The target is a glutaredoxin domain-containing protein from Methanomicrobiales.

Target sequence: MAEVIVYSQKEHPQCEELKGVLREQGVSYREINIHNPEAVIALKEQGCTALEPPVISVRSGNRIQNVLTNDDLFWDGTLIREAVLDLAGKTSSVIT

Starting nanobody, numbered sequentially along the chain: EVQLVESGGGLVQAGGSLRLSCVASGITLGNGRNAWYRQPPGNERDWVATIIVTVKKYADSVKGRFTVSRDNAKNTLYLQMNSLEPEDTATYYCWDNRRKIWGQGTLVTVSS

Folding the sequences together gives this model.
């Protein structure tokens, strides 16, 4: 089962867009404020030096972790929906 | 010691094909956002293609002729270039969005 974490911020349109796509497709996720100290540490360990929300982190059952930041997720200001869904394993695929 | 190293460039006649490789070291490409850009002689660096997870995007000028792909087992990004035209002559660069780094480039020359 894929574990999906969204690192977000209140009243942030791009964060709402990402969460909206996940909810539309029935993807369960945990939400953590991106400024939470534990979130900051976890993201830095993954090589994410710019903490612009949203950030999505997906871990498959084999502990492979995939992290995409705001700068990865948006193309000309629009969320790349297919990339999000493929990363979250909506087709039940696990990337190793 | 993070670096991207392109290879596979060379001289090819119009209508020909080339496959460029970009081997990453010190980072894992994974599902990240990676891209190819090109710089024609005397011109600015232009976007060519991007891959994000499995999603591929292309500049209009190369759509249908070029294919970007990634082999995570080899930590390598590829650009398959078919039906090459003289206007495709450029130095081709690999880009990693997470680390904001470029490779050194590989020259592609397409002759008439």
């Amino acid at each position: 089962m894929a574990e999906v974490i969204v690192y977000s911020q209140k009243e942030h349109p791009q964060c709402e867009e990402l969460k909206g796509v996940l909810r539309e497709q029935g993807v369960s996720y945990r939400e953590i404020n991106i400024h939470n100290p534990e979130a900051v540490i976890a993201l830095k360990e993954q090589g994410c030096t710019a903490l612009e929300p949203p950030v999505i982190s997906v871990r498959s059952g084999n502990r492979i972790q995939n992290v995409l930041t705001n700068d990865d997720l948006f193309w000309d200001g629009t969320l790349i929906r297919e990339a999000v869904l493929d990363l979250a394993g909506k087709t039940s695929s696990v990337i190793t | 010691e993070v670096q991207l190293v392109e290879s596979g460039g060379g001289l090819v006649q119009a209508g020909g094909s080339l496959r460029l490789s970009c081997v990453a070291s010190g980072i894992t490409l994974g599902n990240g956002r990676n891209a190819w850009y090109r710089q024609p002689p005397g011109n600015e660096r232009d976007w060519v293609a991007t891959i994000i997870v499995t999603v591929k995007k292309y500049a209009d000028s190369v759509k249908g002729r070029f294919t970007v792909s990634r082999d995570n087992a080899k930590n390598t990004l590829y650009l398959q270039m078919n039906s090459l035209e003289p206007e495709d002559t450029a130095t081709y660069y690999c880009w990693d969005n997470r680390r904001k780094i470029w490779g050194q480039g590989t020259l592609v020359t397409v002759s008439s």

Every structure and every effect on binding described here was computed, and none was measured.

## Round 1: positions 31, 55 and 100

The first variant was p.Asn31Ser/p.Val55Tyr/p.Lys100His. Asn31 had hydrogen-bonded to target Asn66, Val55 had rested against target Ile80, Glu82 and Ala83, and Lys100 had formed a salt bridge with target Asp71. Predicted binding was greatly reduced, so the starting sequence remained the working design. The model could not place the variant reliably. Shortening a hydrogen-bond partner, adding bulk or removing a charge could each have contributed.

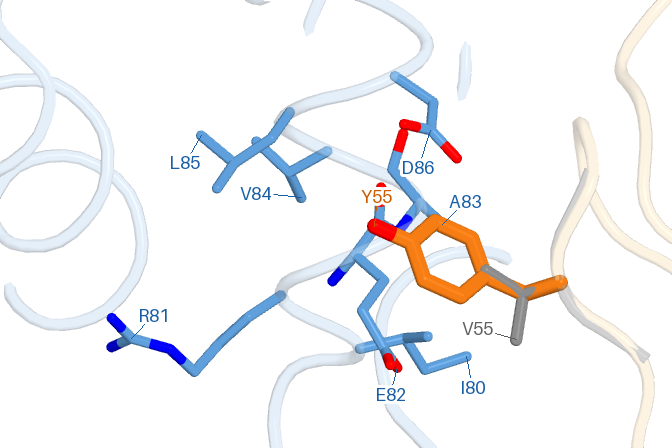
The p.Val55Tyr mutation laid onto the earlier pose near target Ile80 to Asp86, with the old side chain gray, the new one orange and target residues blue. These views use one predicted model apiece and draw its polar contacts as dashes; the text goes by what most predictions agree on, which may be fewer bonds.

## Round 2: positions 50, 55 and 56

Next came p.Thr50Trp/p.Val55Gln/p.Lys56Thr in CDR2. Thr50 had touched target Trp75, Val55 had its nonpolar contacts, and Lys56 had no lasting partner. The variant was more likely to bind, by the model, and became the working design. Trp50 reached both Trp75 and Ile80 on the target, while Gln55 exchanged the Ile80 contact for a hydrogen bond to target Asp86. The binder's Thr54 also engaged Asp86 more fully, and Thr56 stayed clear. Broader hydrophobic cover and extra hydrogen bonding plausibly helped, though their shares were not separated.

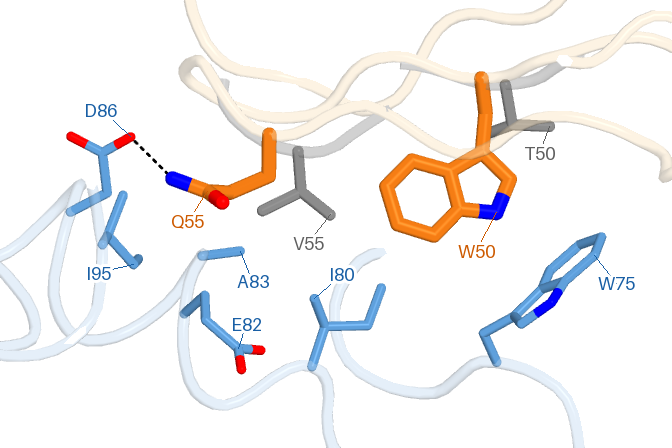
The p.Val55Gln/p.Thr50Trp mutations with target Trp75, Ile80, Glu82, Ala83 and Asp86.

## Round 3: position 55

The mutation p.Gln55Leu replaced the amide that bonded to target Asp86 and lay against Glu82 and Ala83. It was predicted to destabilize the complex severely and was dropped. Leu55 touched only target Glu82, and the binder's Ile52 lost contact with target Ile80. Leucine cannot donate a side-chain hydrogen bond to a carboxylate, which probably explained part of the loss.

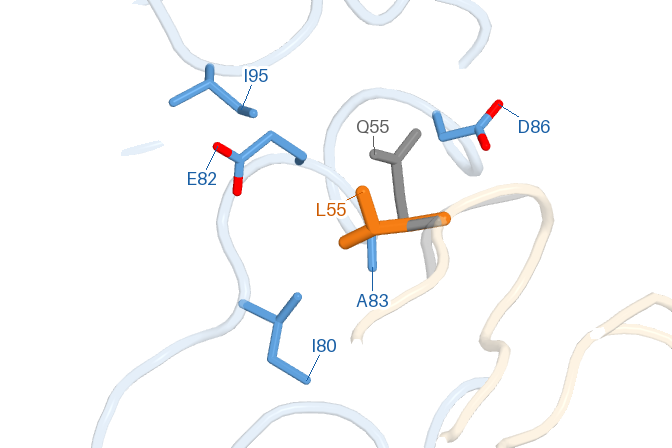
The p.Gln55Leu mutation with target Ile80, Glu82, Ala83 and Asp86.

## Round 4: positions 33, 52 and 98

This round combined p.Arg33Pro/p.Ile52Leu/p.Arg98Gln. Arg33 had bonded to the target backbone at Asp71, Asp72 and Phe74. Ile52 had sat among target Leu68, Asp72, Ile80 and Ala83, and Arg98 had grazed the region around target Cys48 and Val67. The combination was predicted to be very damaging and was rejected. No dependable complex emerged. Proline cannot reproduce arginine's hydrogen bonds, making it a likely but unproven cause.

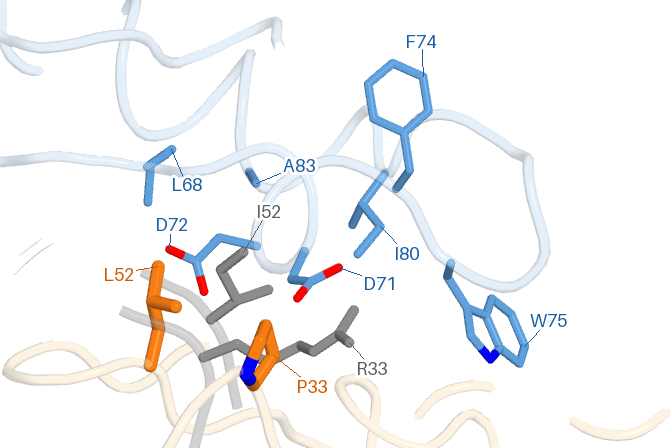
The p.Arg33Pro/p.Ile52Leu mutations with target Leu68, Asp71, Asp72, Phe74 and Ile80.

## Round 5: position 99

In CDR3, p.Arg99His changed a residue that only brushed target Gly47. Predicted binding was essentially unchanged, and the working design was kept. His99 had no steady partner, suggesting that the arginine had contributed little.

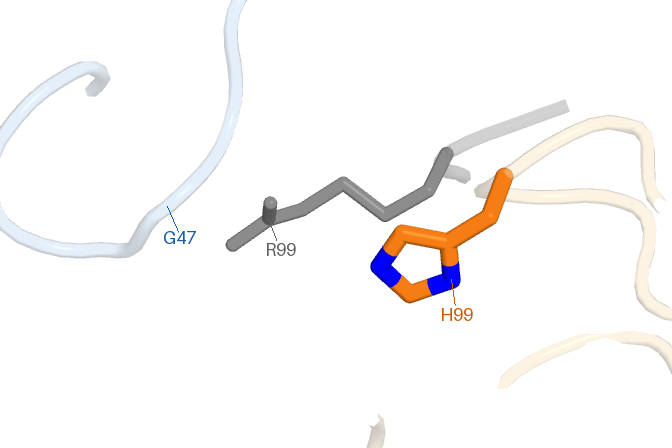
The p.Arg99His mutation with target Gly47.

## Round 6: positions 52, 97 and 99

The variant p.Ile52Thr/p.Asn97Ser/p.Arg99Lys altered the largely hydrophobic contacts of Ile52, the hydrogen bonds from Asn97 to target Asp71 and Asp72, and the peripheral Arg99. By the model it was far less likely to bind, and it was discarded. Its placement was uncertain. Since position 99 had accepted histidine, the smaller side chains at 52 and 97 were the stronger suspects.

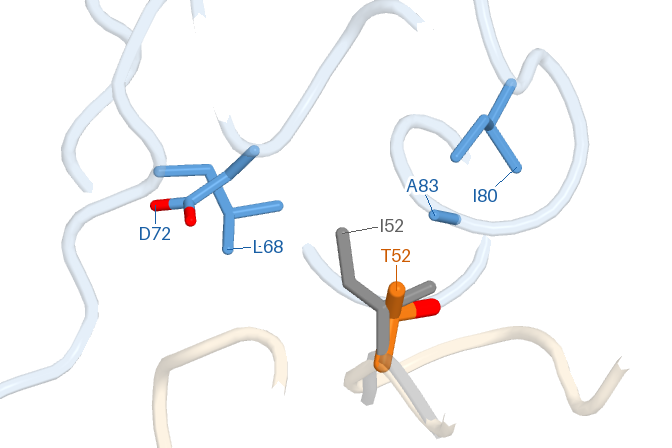
The p.Ile52Thr mutation laid onto the earlier pose among target Leu68, Asp72, Ile80 and Ala83.

## Round 7: positions 33, 57 and 98

With p.Arg33Leu/p.Lys57Tyr/p.Arg98Ser, the changes fell on Arg33 with its bonds to the target backbone, Lys57 beside target Trp75, and the lightly engaged Arg98. Predicted binding fell sharply, and none was retained. The model found no convincing arrangement. Removing three positive charges from a binder facing an acidic surface may have been responsible.

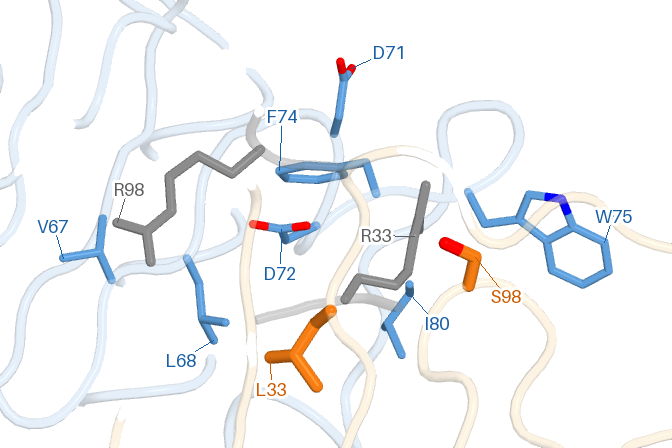
The p.Arg33Leu/p.Arg98Ser mutations with target Val67, Asp71, Asp72 and Phe74.

## Round 8: positions 50, 57 and 99

Here the mutations were p.Trp50Thr/p.Lys57Ile/p.Arg99Gln. Trp50 had covered target Trp75 and Ile80, Lys57 had lain along Trp75, and Arg99 had skimmed target Gly47. The set was predicted to destabilize the complex and was not kept. Thr50 reached only Trp75, Ile57 scarcely met it, and Gln99 made no regular contact. Thinner cover of this hydrophobic patch was the likely cost.

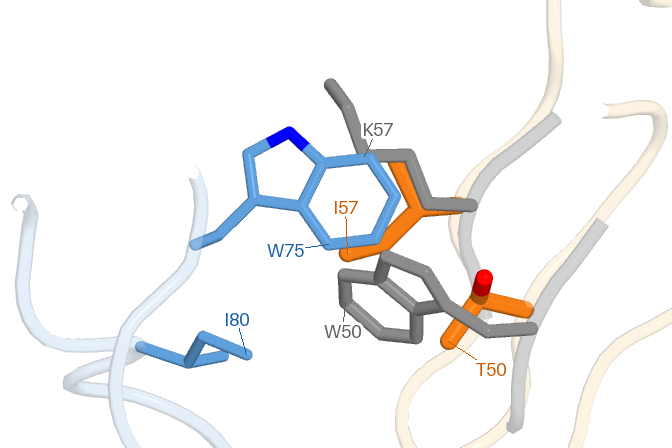
The p.Trp50Thr/p.Lys57Ile mutations with target Trp75 and Ile80.

## Round 9: position 53

The mutation p.Val53Ile added one carbon to a side chain resting on target Asp86 and Leu87. Predicted binding was reduced, so valine stayed. Ile53 kept both partners, but the binder's Gln55 lost contact with target Ala83. The extra bulk may have nudged CDR2 against the target helix into a poorer fit.

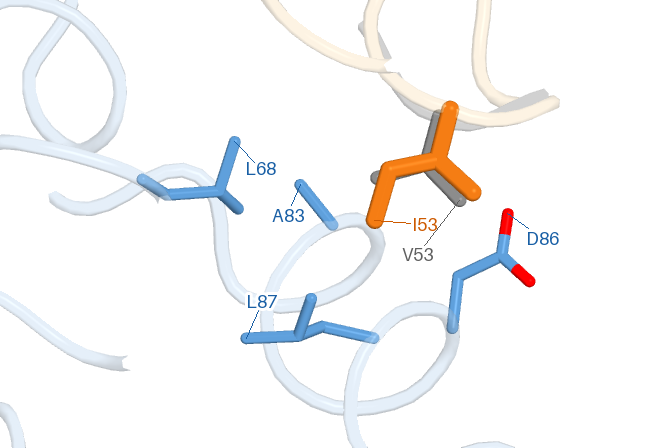
The p.Val53Ile mutation with target Leu68, Ala83, Asp86 and Leu87.

## Round 10: positions 50, 55 and 57

The variant p.Trp50Thr/p.Gln55Tyr/p.Lys57Ile replaced two residues touching target Trp75 and the glutamine bonded to target Asp86. It was less likely to bind, by the model, and was set aside. Thr50 and Ile57 both met Trp75, while Tyr55 lay against target Ile80 and Glu82 without bonding to Asp86. The binder's Thr54 lost part of its hold on Asp86 too, so weaker anchoring there may have contributed.

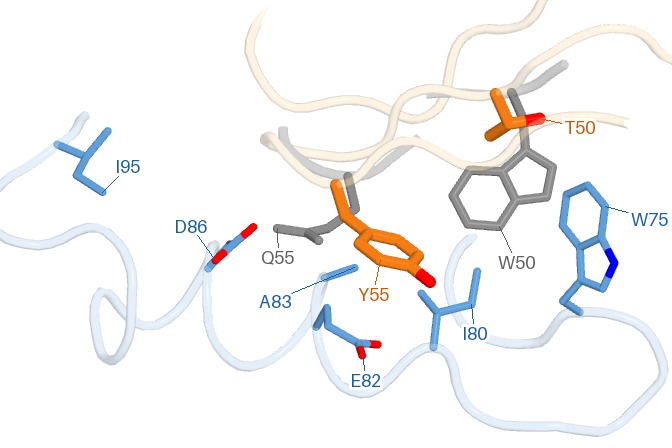
The p.Gln55Tyr/p.Trp50Thr mutations with target Trp75, Ile80, Glu82 and Asp86.

## Round 11: position 55

On its own, p.Gln55Phe replaced the side chain that engaged target Glu82, Ala83 and Asp86. The change was predicted to be damaging, and glutamine remained. Phe55 touched target Ile80 and Glu82 but, like leucine, offered Asp86 no hydrogen bond. Its contact with Ile80 may explain why it fared less badly than leucine.

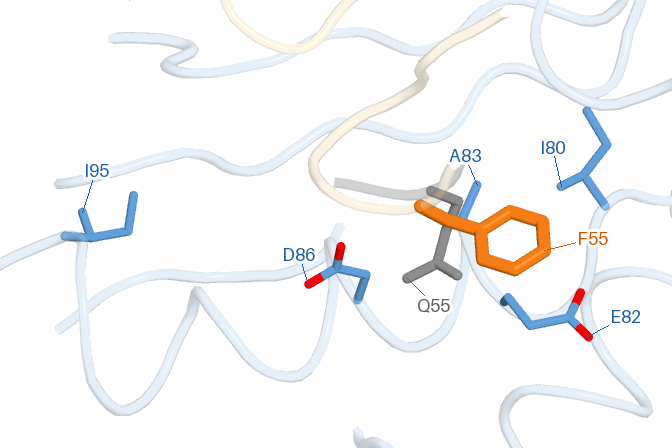
The p.Gln55Phe mutation with target Ile80, Glu82, Ala83 and Asp86.

## Round 12: positions 50, 52 and 54

In p.Trp50Phe/p.Ile52Thr/p.Thr54Glu, the first two residues had shared target Ile80, and Thr54 had bonded to target Asp86 through both side chain and backbone. The variant was far less likely to bind, by the model, and was abandoned. No trustworthy structure resulted. Glutamate might have repelled Asp86, and the other two mutations reduced hydrophobic bulk.

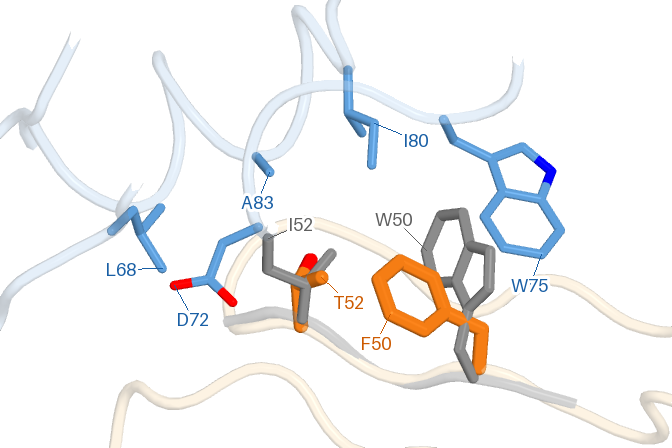
The p.Ile52Thr/p.Trp50Phe mutations laid onto the earlier pose with target Leu68, Trp75, Ile80 and Ala83.

## Round 13: position 32

In CDR1, p.Gly32Trp put a large ring where glycine had only skimmed target Leu68. Predicted binding improved, and this became the working design. Trp32 made just light contact with target Val67, Leu68 and Asp72. The backbone of the neighboring Arg33 gained a hydrogen bond to Asp72, while its bond to target Phe74 disappeared. These contacts did not clearly explain the gain, though replacing glycine may have steadied the loop.

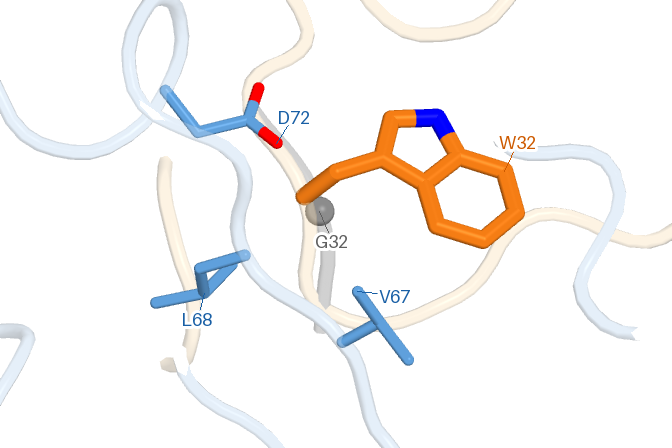
The p.Gly32Trp mutation with target Val67, Leu68 and Asp72.

## Round 14: position 50

The reversion p.Trp50Thr, now made alone, removed the ring spanning target Trp75 and Ile80. It was predicted to destabilize the complex strongly, so tryptophan stayed. The model could no longer settle on a binding mode. This isolated the value of Trp50 in the working design, probably because threonine was too short to span the patch.

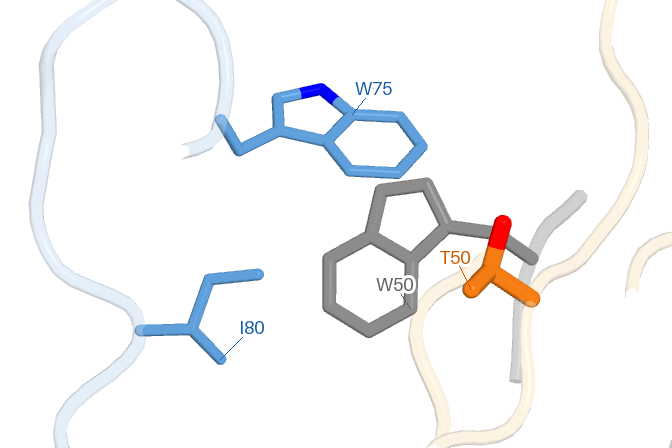
The p.Trp50Thr mutation with target Trp75 and Ile80.

## Round 15: positions 97, 99 and 100

The CDR3 variant p.Asn97His/p.Arg99Val/p.Lys100Ala changed Asn97, bonded to target Asp71 and Asp72, the uninvolved Arg99, and Lys100, paired with Asp71. Predicted binding dropped steeply, and the variant was rejected. Its position on the target was unresolved. Disrupting the polar partners of the two aspartates was the probable cause.

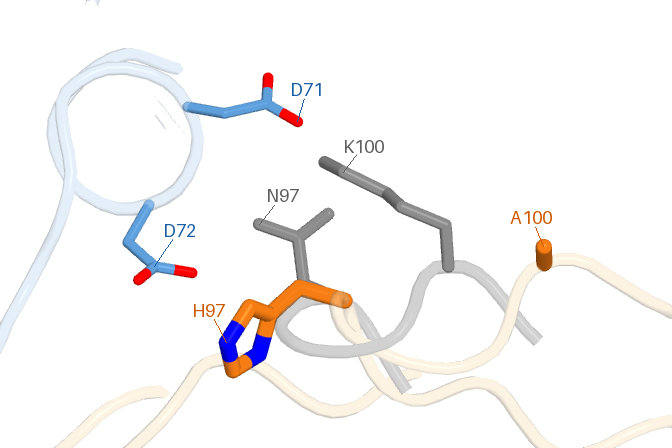
The p.Asn97His/p.Lys100Ala mutations laid onto the earlier pose with target Asp71 and Asp72.

## Round 16: positions 52, 53 and 98

The set p.Ile52Val/p.Val53Ala/p.Arg98Glu trimmed the residues touching target Leu68, Ile80 and Leu87, and reversed a charge. Arg98 by now formed a salt bridge with target Asp72 and bonded to the backbone of target Val67. The set was predicted to be highly damaging and was not adopted. No credible complex was obtained. Repulsion from Asp72 and looser packing were both plausible reasons.

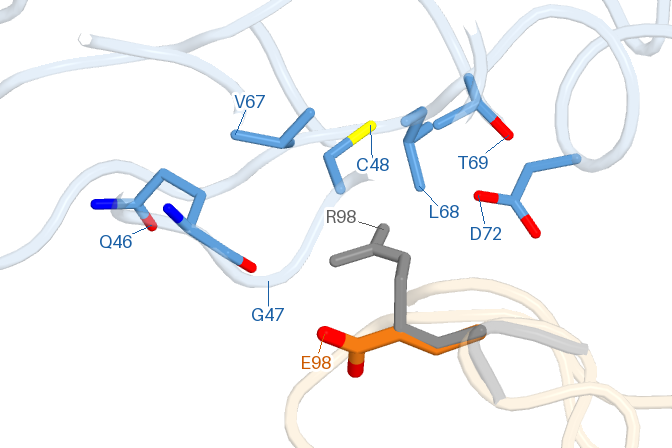
The p.Arg98Glu mutation laid onto the earlier pose with target Cys48, Val67 and Asp72.

## Round 17: position 99

The mutation p.Arg99Ser shortened a side chain with no lasting target contact. It was predicted to be tolerated but brought no clear gain, so arginine remained. Ser99 was equally detached, consistent with a position at the edge of the interface.

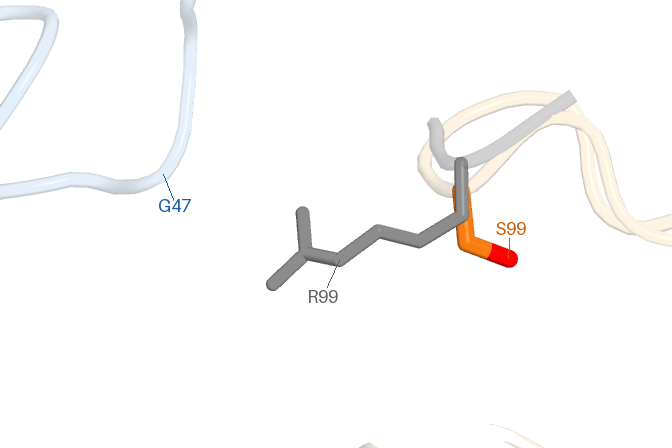
The p.Arg99Ser mutation with target Gly47.

## What the predictions favor

The best design came from round 13 and carried p.Gly32Trp/p.Thr50Trp/p.Val55Gln/p.Lys56Thr. By the model it was far more likely to bind than the start, and its interface was predicted with confidence.

Final sequence: EVQLVESGGGLVQAGGSLRLSCVASGITLGNWRNAWYRQPPGNERDWVAWIIVTQTKYADSVKGRFTVSRDNAKNTLYLQMNSLEPEDTATYYCWDNRRKIWGQGTLVTVSS

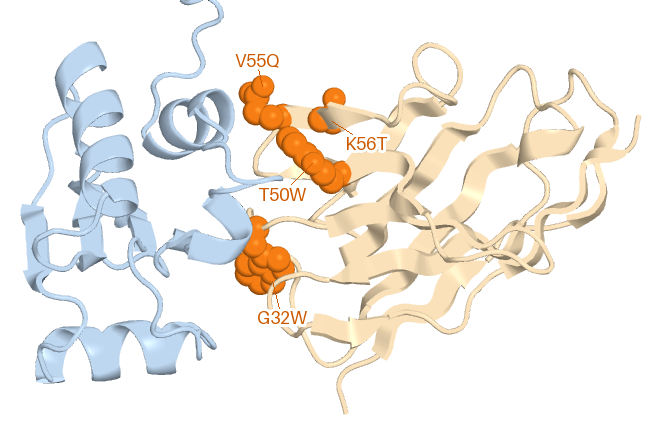
The final complex, with the target pale blue, the binder pale orange and side chains that differ from the start as orange spheres.

The predictions favored broad hydrophobic cover of target Trp75 and Ile80, supplied chiefly by the binder's Trp50, with Trp47, Ile52 and Lys57 alongside. At target Asp86 they favored neutral hydrogen-bond donors, Thr54 and Gln55, next to a compact Val53. Tryptophan was preferred to glycine at binder position 32, for uncertain reasons.

Target Asp71 and Asp72 were met by donors and positive charges from the binder's Arg33, Asn97, Arg98 and Lys100, while Asn31 bonded to target Asn66. These residues and Ile52 were changed only in combinations, all predicted to be very damaging, so their individual importance remained unknown. Binder position 99 accepted both histidine and serine.

The predictions argued against shrinking binder position 50 to threonine, enlarging 53 or making 55 hydrophobic. More tentatively, they argued against removing positive charge or adding acidic side chains opposite the target's aspartates.